Design review: an antibody Fv against Buchnera aphidicola CyaY

The starting design was an antibody Fv modelled against the strands and adjoining loops of the iron-sulfur cluster assembly protein CyaY from Buchnera aphidicola. All structures and binding changes described here were computed, not measured in the lab.

Starting design: VH: QVQLVQSGAEVKKPGASVKVSCKASGYTFTKHGMHWVRQAPGQGLEWMGYIDPFDGQTKYNEKFRGKATMTSDTSASTAYMELSSLRSDDTAVYYCARNKGGFIYLGYWGQGTTVTVSS VL: DIVMTQSPSTLSASVGDRVTITCKASQDLIFLLAWYQQKPGKAPKLLISDADNLESGVPSRFSGSGSGTEFTLTISSLQPDDFATYFCQQAYQPTLTFGQGTKLEIK

Target: MKINQSNFNIIYNKILFNIENYLDNFNSKNDIDYENNYQMMIISFSKTNKIIISKQESLKQIWLATRDNGYHFNYQNSNWICNRSKRNFWSILEESFYLQGKEKVNFKKFLK

Computed backbone of the complex, before any changes:
Amino acid sequence: MKINQSNFNIIYNKILFNIENYLDNFNSKNDIDYENNYQMMIISFSKTNKIIISKQESLKQIWLATRDNGYHFNYQNSNWICNRSKRNFWSILEESFYLQGKEKVNFKKFLK
Amino acid sequence: QVQLVQSGAEVKKPGASVKVSCKASGYTFTKHGMHWVRQAPGQGLEWMGYIDPFDGQTKYNEKFRGKATMTSDTSASTAYMELSSLRSDDTAVYYCARNKGGFIYLGYWGQGTTVTVSS
Amino acid sequence: DIVMTQSPSTLSASVGDRVTITCKASQDLIFLLAWYQQKPGKAPKLLISDADNLESGVPSRFSGSGSGTEFTLTISSLQPDDFATYFCQQAYQPTLTFGQGTKLEIK
């Protein structure tokens, strides 16, 4: 499927919805809070320990901000692929939960 | 340690162009984006845009679209910002700045480059 | 674009005073706001991220508070070294915008 302006927001909102549903049912070791206004999701592992997912509509990209890195993802063959590492969005998000949140999550069901 | 060193002051006539450089050290240049911020004399800070040195992707403040051109040279670890068709109201200090981690807080700044446009 | 409005534009205070600078945003930022300090002839310096997170090396007399659309920077006991201009910046959208600045003059 080719990404365009009309379907970008639908695909993006589904990603945030999936993360929200996962976190609502996740038995975390520590409290995990999130805020989601469908433009941006902030996931907080503590007051000072956060990751941020946001959209860049003009570029048709998903952006992920972590403590150490910023990642930009392009839509490629029904997956979101980081322009630098070629890793998919879900794998990098799992890594971020592990490194920053000390939580082991499994987002494999969201991969194609 | 992260360092951003900018090129020296420039004096230009209206209609000319200027290219300001920002040499980065202390980190992997392609890992972080570079922002450009303008400050006219006695005025506040104004974000001009951003470049990702990895692939050259840019995002401009609409005010500067067509006026500013941001590029980078990864082999030199250097970002550039070029202003075209200079006018007297382009007189300002121009800063390069880098993100703190992945967040869009500007944690590292160059020393600034003064560009003066006068006839 | 998100409009950031600071008040006051200029503030005069004495050493030892408690001073407060306010920043208002045209839309909800959650807590994604930074404060910068700029001394004459120098580049801005990041003081506070995430509205209230004090950056490393910044004196503890500086603090930030607020969420949503209203934020404050407080200096609890003003020192001579705090003479500067202060800017807020929204970090909600990647099209960054700054407040117009507050010049702090020490009597």
């Amino acid at each position: 499927m080719k990404i365009n302006q009309s379907n970008f927001n639908i695909i993006y909102n589904k990603i945030l919805f999936n993360i929200e549903n996962y976190l609502d049912n996740f038995n975390s070791k520590n409290d995990i809070d999130y805020e989601n206004n469908y433009q941006m999701m902030i996931i907080s592992f503590s007051k000072t320990n956060k990751i941020i997912i946001s959209k860049q509509e003009s570029l048709k990209q998903i952006w992920l901000a972590t403590r150490d890195n910023g990642y930009h993802f392009n839509y490629q063959n029904s997956n979101w692929i980081c322009n630098r590492s070629k890793r998919n969005f879900w794998s990098i998000l799992e890594e971020s939960f592990y490194l920053q949140g000390k939580e082991k999550v499994n987002f494999k069901k969201f991969l194609k | 340690q992260v360092q951003l060193v900018q090129s020296g002051a420039e004096v230009k006539k209206p209609g000319a162009s200027v290219k300001v450089s920002c040499k980065a050290s202390g980190y992997t240049f392609t890992k972080h984006g570079m922002h450009w911020v303008r400050q006219a004399p006695g005025q506040g800070l104004e974000w001009m845009g951003y470049i990702d040195p990895f692939d050259g992707q840019t995002k401009y403040n609409e005010k500067f679209r067509g006026k500013a051109t941001m590029t980078s040279d990864t082999s030199a670890s250097t970002a550039y910002m070029e202003l075209s068709s200079l006018r007297s109201d382009d007189t300002a200090v121009y800063y390069c700045a880098r993100n703190k981690g992945g967040f869009i807080y500007l944690g590292y700044w160059g020393q600034g480059t003064t560009v003066t446009v006068s006839s | 674009d998100i409009v950031m409005t600071q008040s006051p534009s200029t503030l005069s205070a004495s050493v030892g005073d408690r001073v407060t600078i306010t920043c208002k945003a045209s839309q909800d930022l959650i807590f994604l706001l930074a404060w910068y300090q700029q001394k004459p002839g120098k580049a801005p310096k990041l003081l506070i991220s995430d509205a209230d997170n004090l950056e490393s090396g910044v004196p503890s007399r500086f603090s930030g508070s607020g969420s949503g659309t209203e934020f404050t920077l407080t200096i609890s006991s003003l020192q001579p070294d705090d003479f500067a201009t202060y800017f807020c910046q929204q970090a909600y959208q990647p099209t960054l915008t700054f407040g117009q600045g507050t010049k702090l003059e020490i009597k």

Numbering is sequential along each chain and follows no antibody scheme. Binder residues are marked heavy or light, and unmarked residues belong to the target.

In CDR-H3, heavy F103 lay against K50, I52, A65, T66 and R67, while heavy G102 formed a main-chain hydrogen bond with T66. Light I30, light F31 and light L32 together covered a hydrophobic patch made of M40, I42 and I52. Light D50 and light D52 formed salt bridges with K50 and K47, respectively, and CDR-L3 reached N37, M40, Q56 and W63. The first two heavy CDRs engaged Q61, N69, H72, N83 and R84.

Each variant was made from the best design so far, called the reference, and compared with it.

1. With heavy Q57I + light P94N in place, the binder was predicted to hold the target about as before. In CDR-H2, heavy Q57 gave up a hydrogen bond to Q61 for an isoleucine contact with L59. In CDR-L3, light P94 had rested against Q56 and W63; asparagine kept W63 and hydrogen-bonded to S54 and the K55 backbone. Further hydrogen bonds appeared from the heavy K31 backbone to R84 and from heavy D52 to H72 and N83. The added polar contacts brought no net benefit, and the starting design remained the reference.

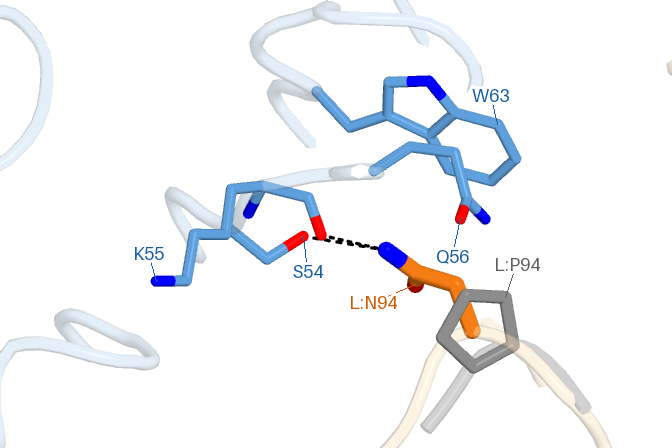
Light P94N beside target S54, K55, Q56 and W63, with the old side chain gray, the new one orange and target residues blue. These views use one predicted model apiece and draw its polar contacts as dashes; the discussion ignores those that don't recur across predictions.

2. With heavy F103T, predicted binding suffered badly. The phenylalanine had spanned K50, I52 and the stretch from A65 to R67, whereas the threonine variant could not be placed reliably on the target. A small polar side chain probably could not replace the ring's broad contact with the aliphatic parts of these residues. The mutation was dropped.

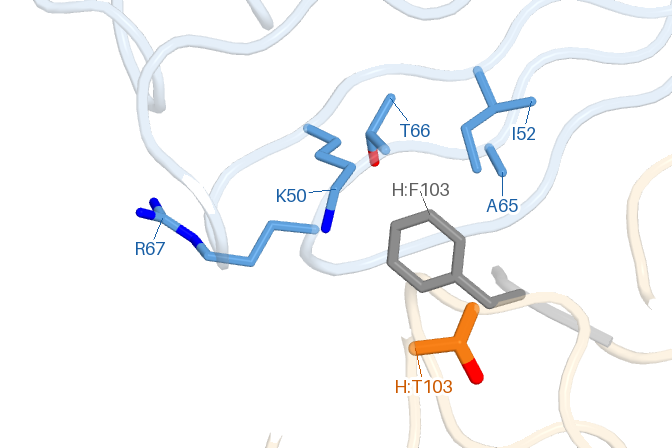
Heavy F103T with target K50, I52, A65, T66 and R67.

3. The binder was changed by heavy G102T, and a severe impairment of modelled binding followed. The glycine had paired backbone to backbone with T66, and no dependable arrangement of the complex emerged without it. Such a close approach may leave no room for a side chain, or may need backbone angles that glycine adopts most easily. Glycine was retained.

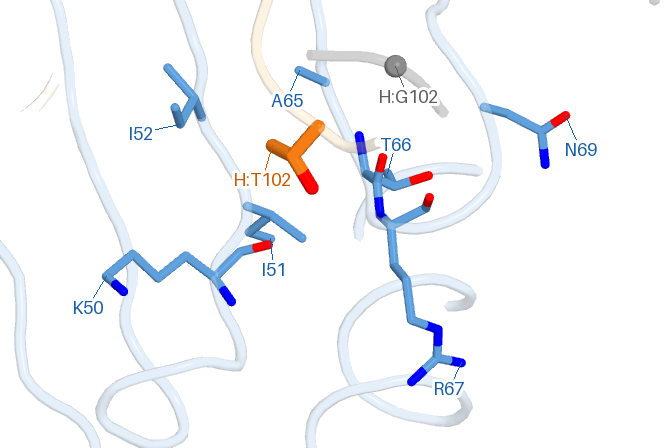
Heavy G102T laid onto the reference's pose, near target I52, A65, T66, R67 and N69.

4. The affinity predicted for light L32D + light Y92G trailed far behind that of the reference. Light L32 had contacted M40, I42 and I52, while light Y92 in CDR-L3 had leaned on M40 and hydrogen-bonded to N37. The variant's binding mode was uncertain. A charge against the hydrophobic patch and the loss of the tyrosine were both plausible costs, but their effects could not be separated. Neither mutation was kept.

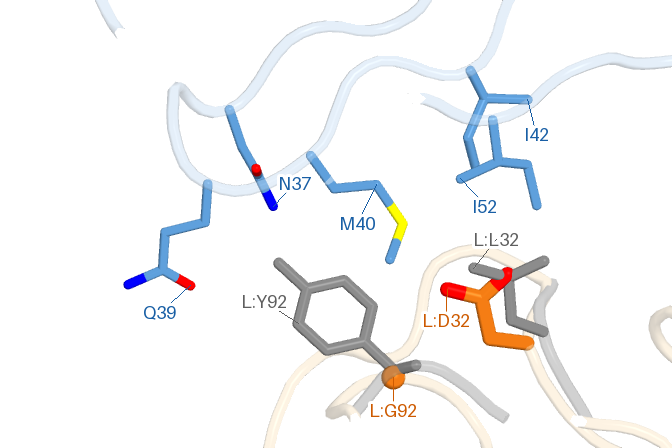
Light L32D + light Y92G laid onto the reference's pose, with target N37, Q39, M40, I42 and I52.

5. Once heavy G101Y + light P94L was introduced, the binder was expected to bind much more loosely. Heavy G101 in CDR-H3 had only grazed the target loop from T66 to N69, and light P94 had met Q56 and W63. No trustworthy placement was obtained for the variant. Tyrosine may have crowded the target loop or reshaped CDR-H3, although the leucine could also have contributed. The reference stood.

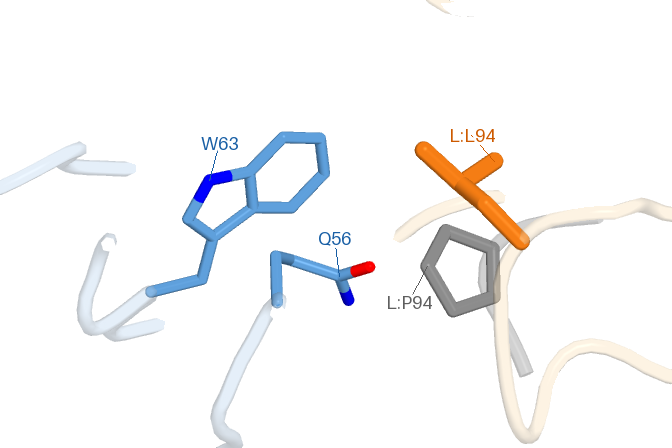
Light P94L with target Q56 and W63.

6. In the case of heavy F54W + heavy G101L, computed binding fell sharply. Heavy F54 in CDR-H2 had lain against N83 and R84, but the new complex was too uncertain to assign contacts to either replacement. This variant and the previous one both put a bulky residue in place of heavy G101, suggesting a need for smallness there, though neither isolated that change. The pair was set aside.

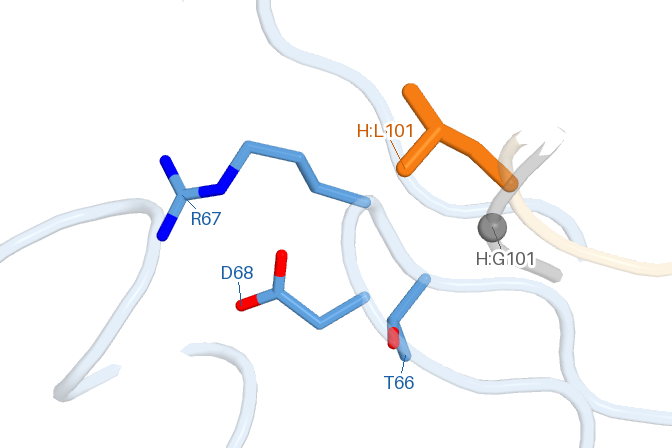
Heavy G101L laid onto the reference's pose, beside target T66, R67 and D68.

7. The next change was heavy K31D, and the predicted result was a large impairment. This CDR-H1 lysine had donated a hydrogen bond to N69, and the aspartate variant had no well-defined position on the target. Aspartate is shorter, cannot normally donate such a bond, and might have been repelled by nearby D68. Lysine stayed.

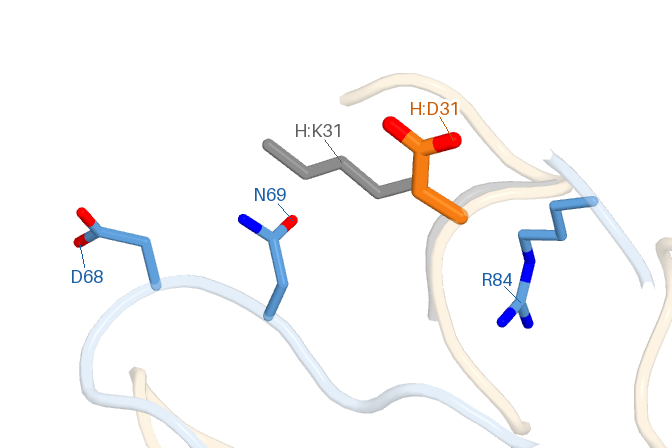
Heavy K31D laid onto the reference's pose, with target D68, N69 and R84.

8. The modelled affinity of light N53I + light P94I exceeded that of the reference. In CDR-L2, light N53 had scarcely reached T48, whereas isoleucine settled against both K47 and T48. Light I94 kept the proline's contact with W63 but not with Q56. Elsewhere, heavy K59 gained a hydrogen bond to S58 and heavy Q57 lost its bond to Q61. Better nonpolar packing was a likely explanation, but neither isoleucine could be credited alone. Both were carried forward in the new reference.

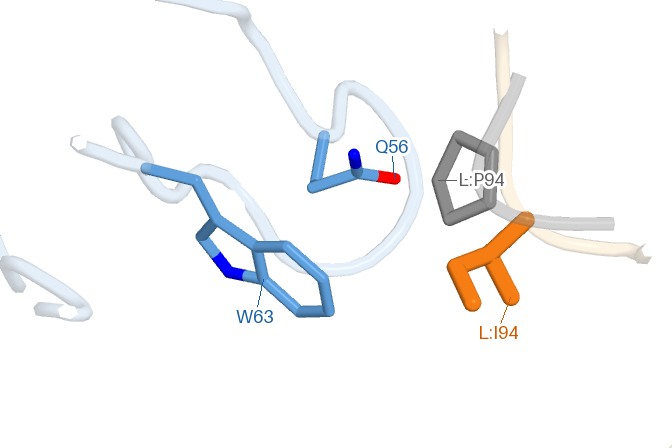
Light P94I with target Q56 and W63.

9. Carrying heavy F54W + heavy G102D, the binder was predicted to bind far more loosely. The original residues had supplied packing against N83 and R84 and the backbone bond to T66, and the variant gave no credible geometry for comparison. Loss of the glycine could have sufficed, as in variant 3, but heavy F54W had now appeared in two poor variants and remained suspect. Both mutations were discarded.

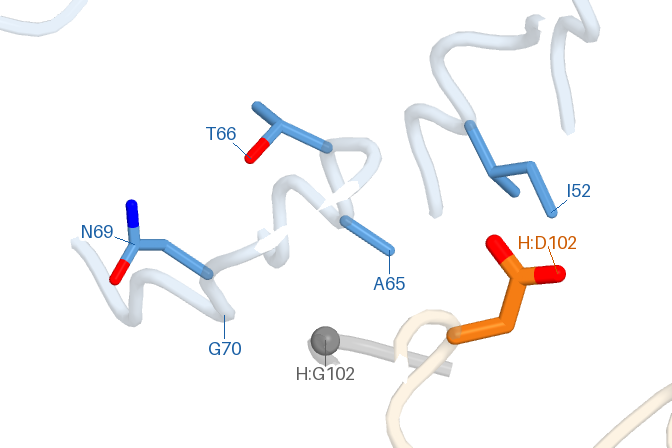
Heavy G102D with target I52, A65, T66, N69 and G70.

10. With heavy G107A, predicted binding improved. Neither glycine nor alanine at this position near the base of CDR-H3 made a consistent target contact, so the contacts did not explain the gain. Alanine restricts the backbone more than glycine and may have steadied the loop. This variant became the reference.

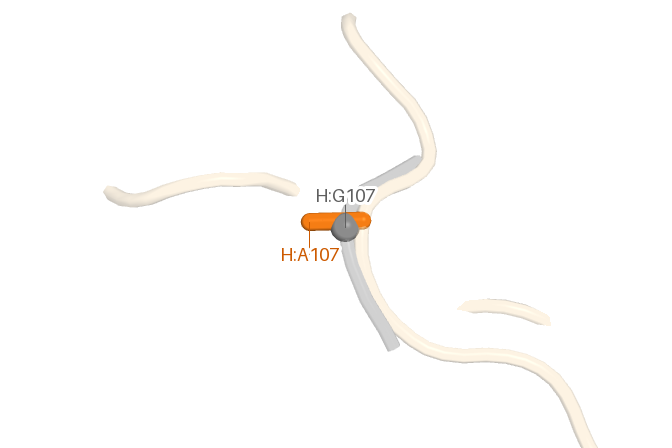
Heavy G107A, with no target residue close enough to be drawn.

11. The binder was altered by light L32T, with essentially no net effect on computed binding. Leucine in CDR-L1 had reached M40, I42 and I52, while threonine touched only M40. The position's contacts with the two isoleucines therefore seemed dispensable, at least with a small, uncharged replacement. The reference kept leucine.

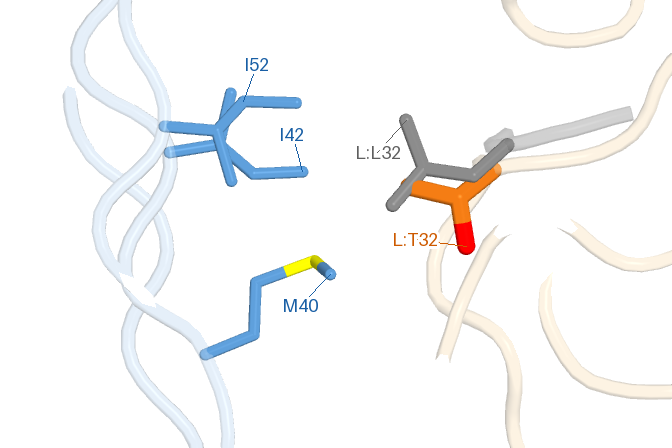
Light L32T with target M40, I42 and I52.

12. The affinity expected from heavy G102L fell far short of the reference's. In place of a complex with the glycine bonded to the T66 backbone, there was no reliable docked structure. Polar, acidic and hydrophobic replacements had now all fared badly, the acidic one as part of a pair. That pointed to limited space or backbone geometry more than to side-chain chemistry, and glycine remained.

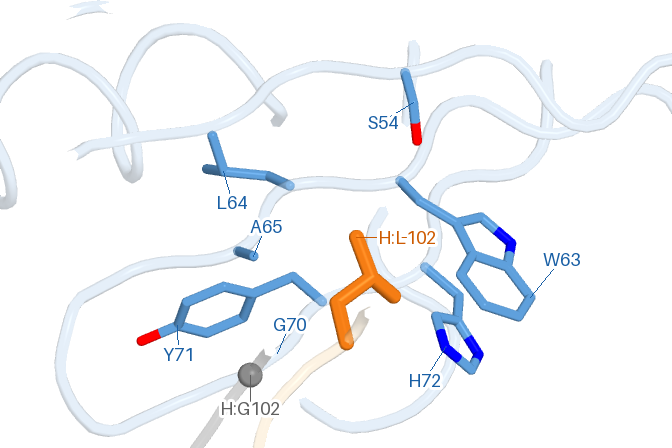
Heavy G102L with target S54, W63, A65, G70 and H72 among the residues drawn.

13. Once heavy N99Q was made, the binder was predicted to bind more tightly. This residue at the start of CDR-H3 had no persistent contact with the target before or after. The longer amide might have supported the loop from within the antibody, but the interface contacts offered no explanation. The mutation joined the reference.

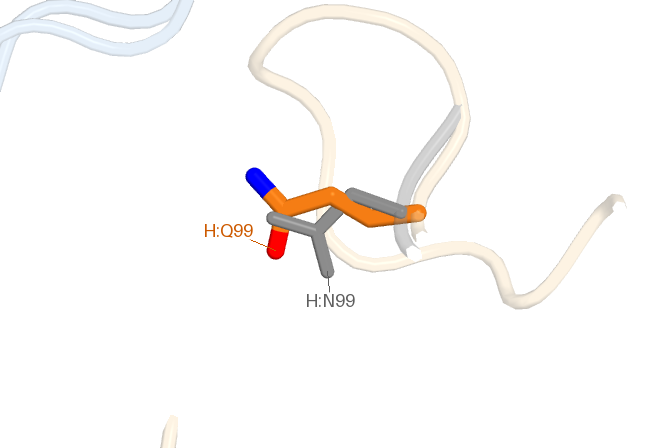
Heavy N99Q, with no target residue near enough to show.

14. As for heavy D55Y + light F31E, modelled binding suffered greatly. In CDR-H2, heavy D55 traded its hydrogen bond to N83 for tyrosine packing against N83 and R84. In CDR-L1, light F31 had covered I42 and K50, whereas glutamate formed only a salt bridge with K50. That lysine already had a partner in light D50, so another may have been poor compensation for the ring. The lost hydrogen bond could also have mattered, and neither mutation was retained.

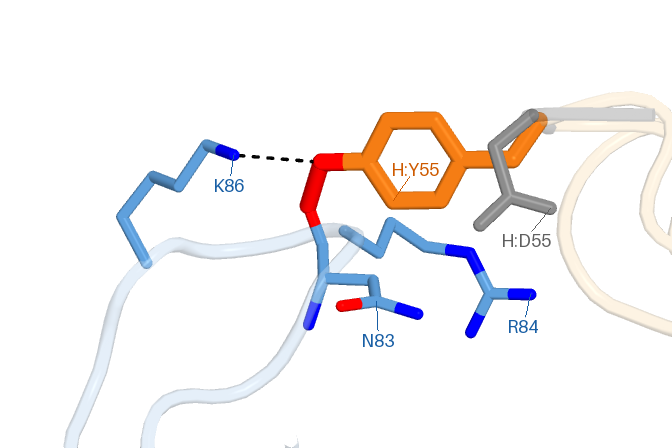
Heavy D55Y with target N83, R84 and K86.

15. The binder received heavy M34I, and predicted binding was left about the same. This CDR-H1 position usually points into the antibody domain, and neither side chain engaged the target steadily. One hydrophobic residue apparently served as well as the other. The reference was unchanged.

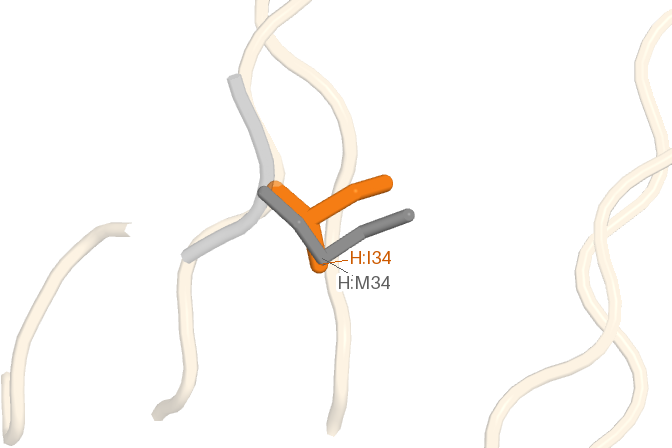
Heavy M34I, with no target residue within drawing range.

16. The computed affinity of light L32F lagged far behind that of the reference. Phenylalanine met M40, I42 and I52 just as leucine had, so the contact partners did not account for the loss. Since the smaller threonine had been tolerated, the rigid ring was probably too bulky to let the surrounding interface sit well. Leucine was kept.

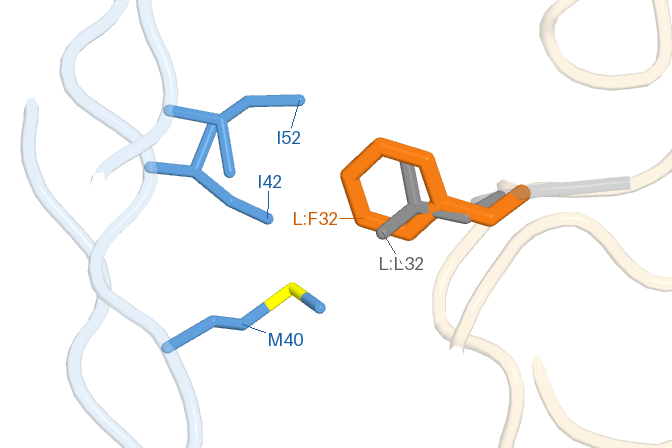
Light L32F with target M40, I42 and I52.

The best design overall was variant 13, which carried heavy N99Q + heavy G107A + light N53I + light P94I. Its predicted binding was far better than that of the start, and its interface was modelled with confidence.

Final design: VH: QVQLVQSGAEVKKPGASVKVSCKASGYTFTKHGMHWVRQAPGQGLEWMGYIDPFDGQTKYNEKFRGKATMTSDTSASTAYMELSSLRSDDTAVYYCARQKGGFIYLAYWGQGTTVTVSS VL: DIVMTQSPSTLSASVGDRVTITCKASQDLIFLLAWYQQKPGKAPKLLISDADILESGVPSRFSGSGSGTEFTLTISSLQPDDFATYFCQQAYQITLTFGQGTKLEIK

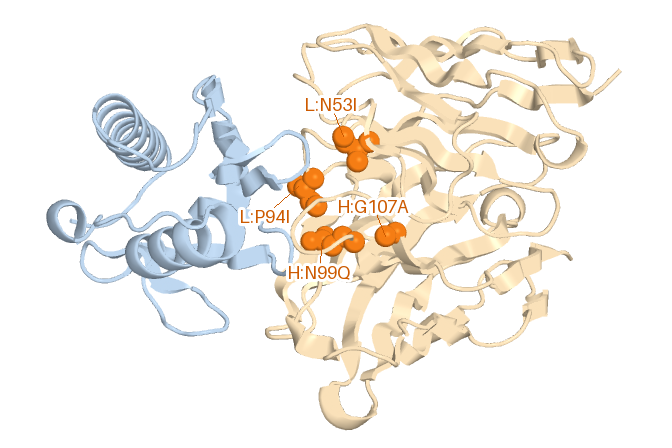
The whole final complex, with the target pale blue, the binder pale orange and the side chains that differ from the start as orange spheres.

Against this target, the predictions favored a CDR-H3 that approached closely, with heavy G102 bonding to the backbones of T66 and N69 and the heavy F103 ring lying across K50, I52 and A65 to R67. Heavy G101 also seemed best left small, on evidence from paired mutations only. Heavy Q99 and heavy A107 each helped without steady target contact.

On the light chain, the predictions favored nonpolar cover for M40, I42 and I52, supplied by light I30, light F31, light Y92 and a modest, uncharged residue at light position 32. Light I53 against K47 and T48 and light I94 against W63 were favored as a pair. The best design also kept acidic light D50 and light D52 opposite the target lysines, and aromatic and hydrogen-bonding CDR-H2 residues around H72, N83 and R84, although none of these was tested alone.

The predictions argued against a side chain at heavy position 102, a small polar replacement for heavy F103, an acid at heavy position 31 and a bulky ring at light position 32. Both variants that put an acid by the hydrophobic patch also fared badly, each alongside a second mutation, so uncharged side chains that fitted the available space remained the better-supported choice there.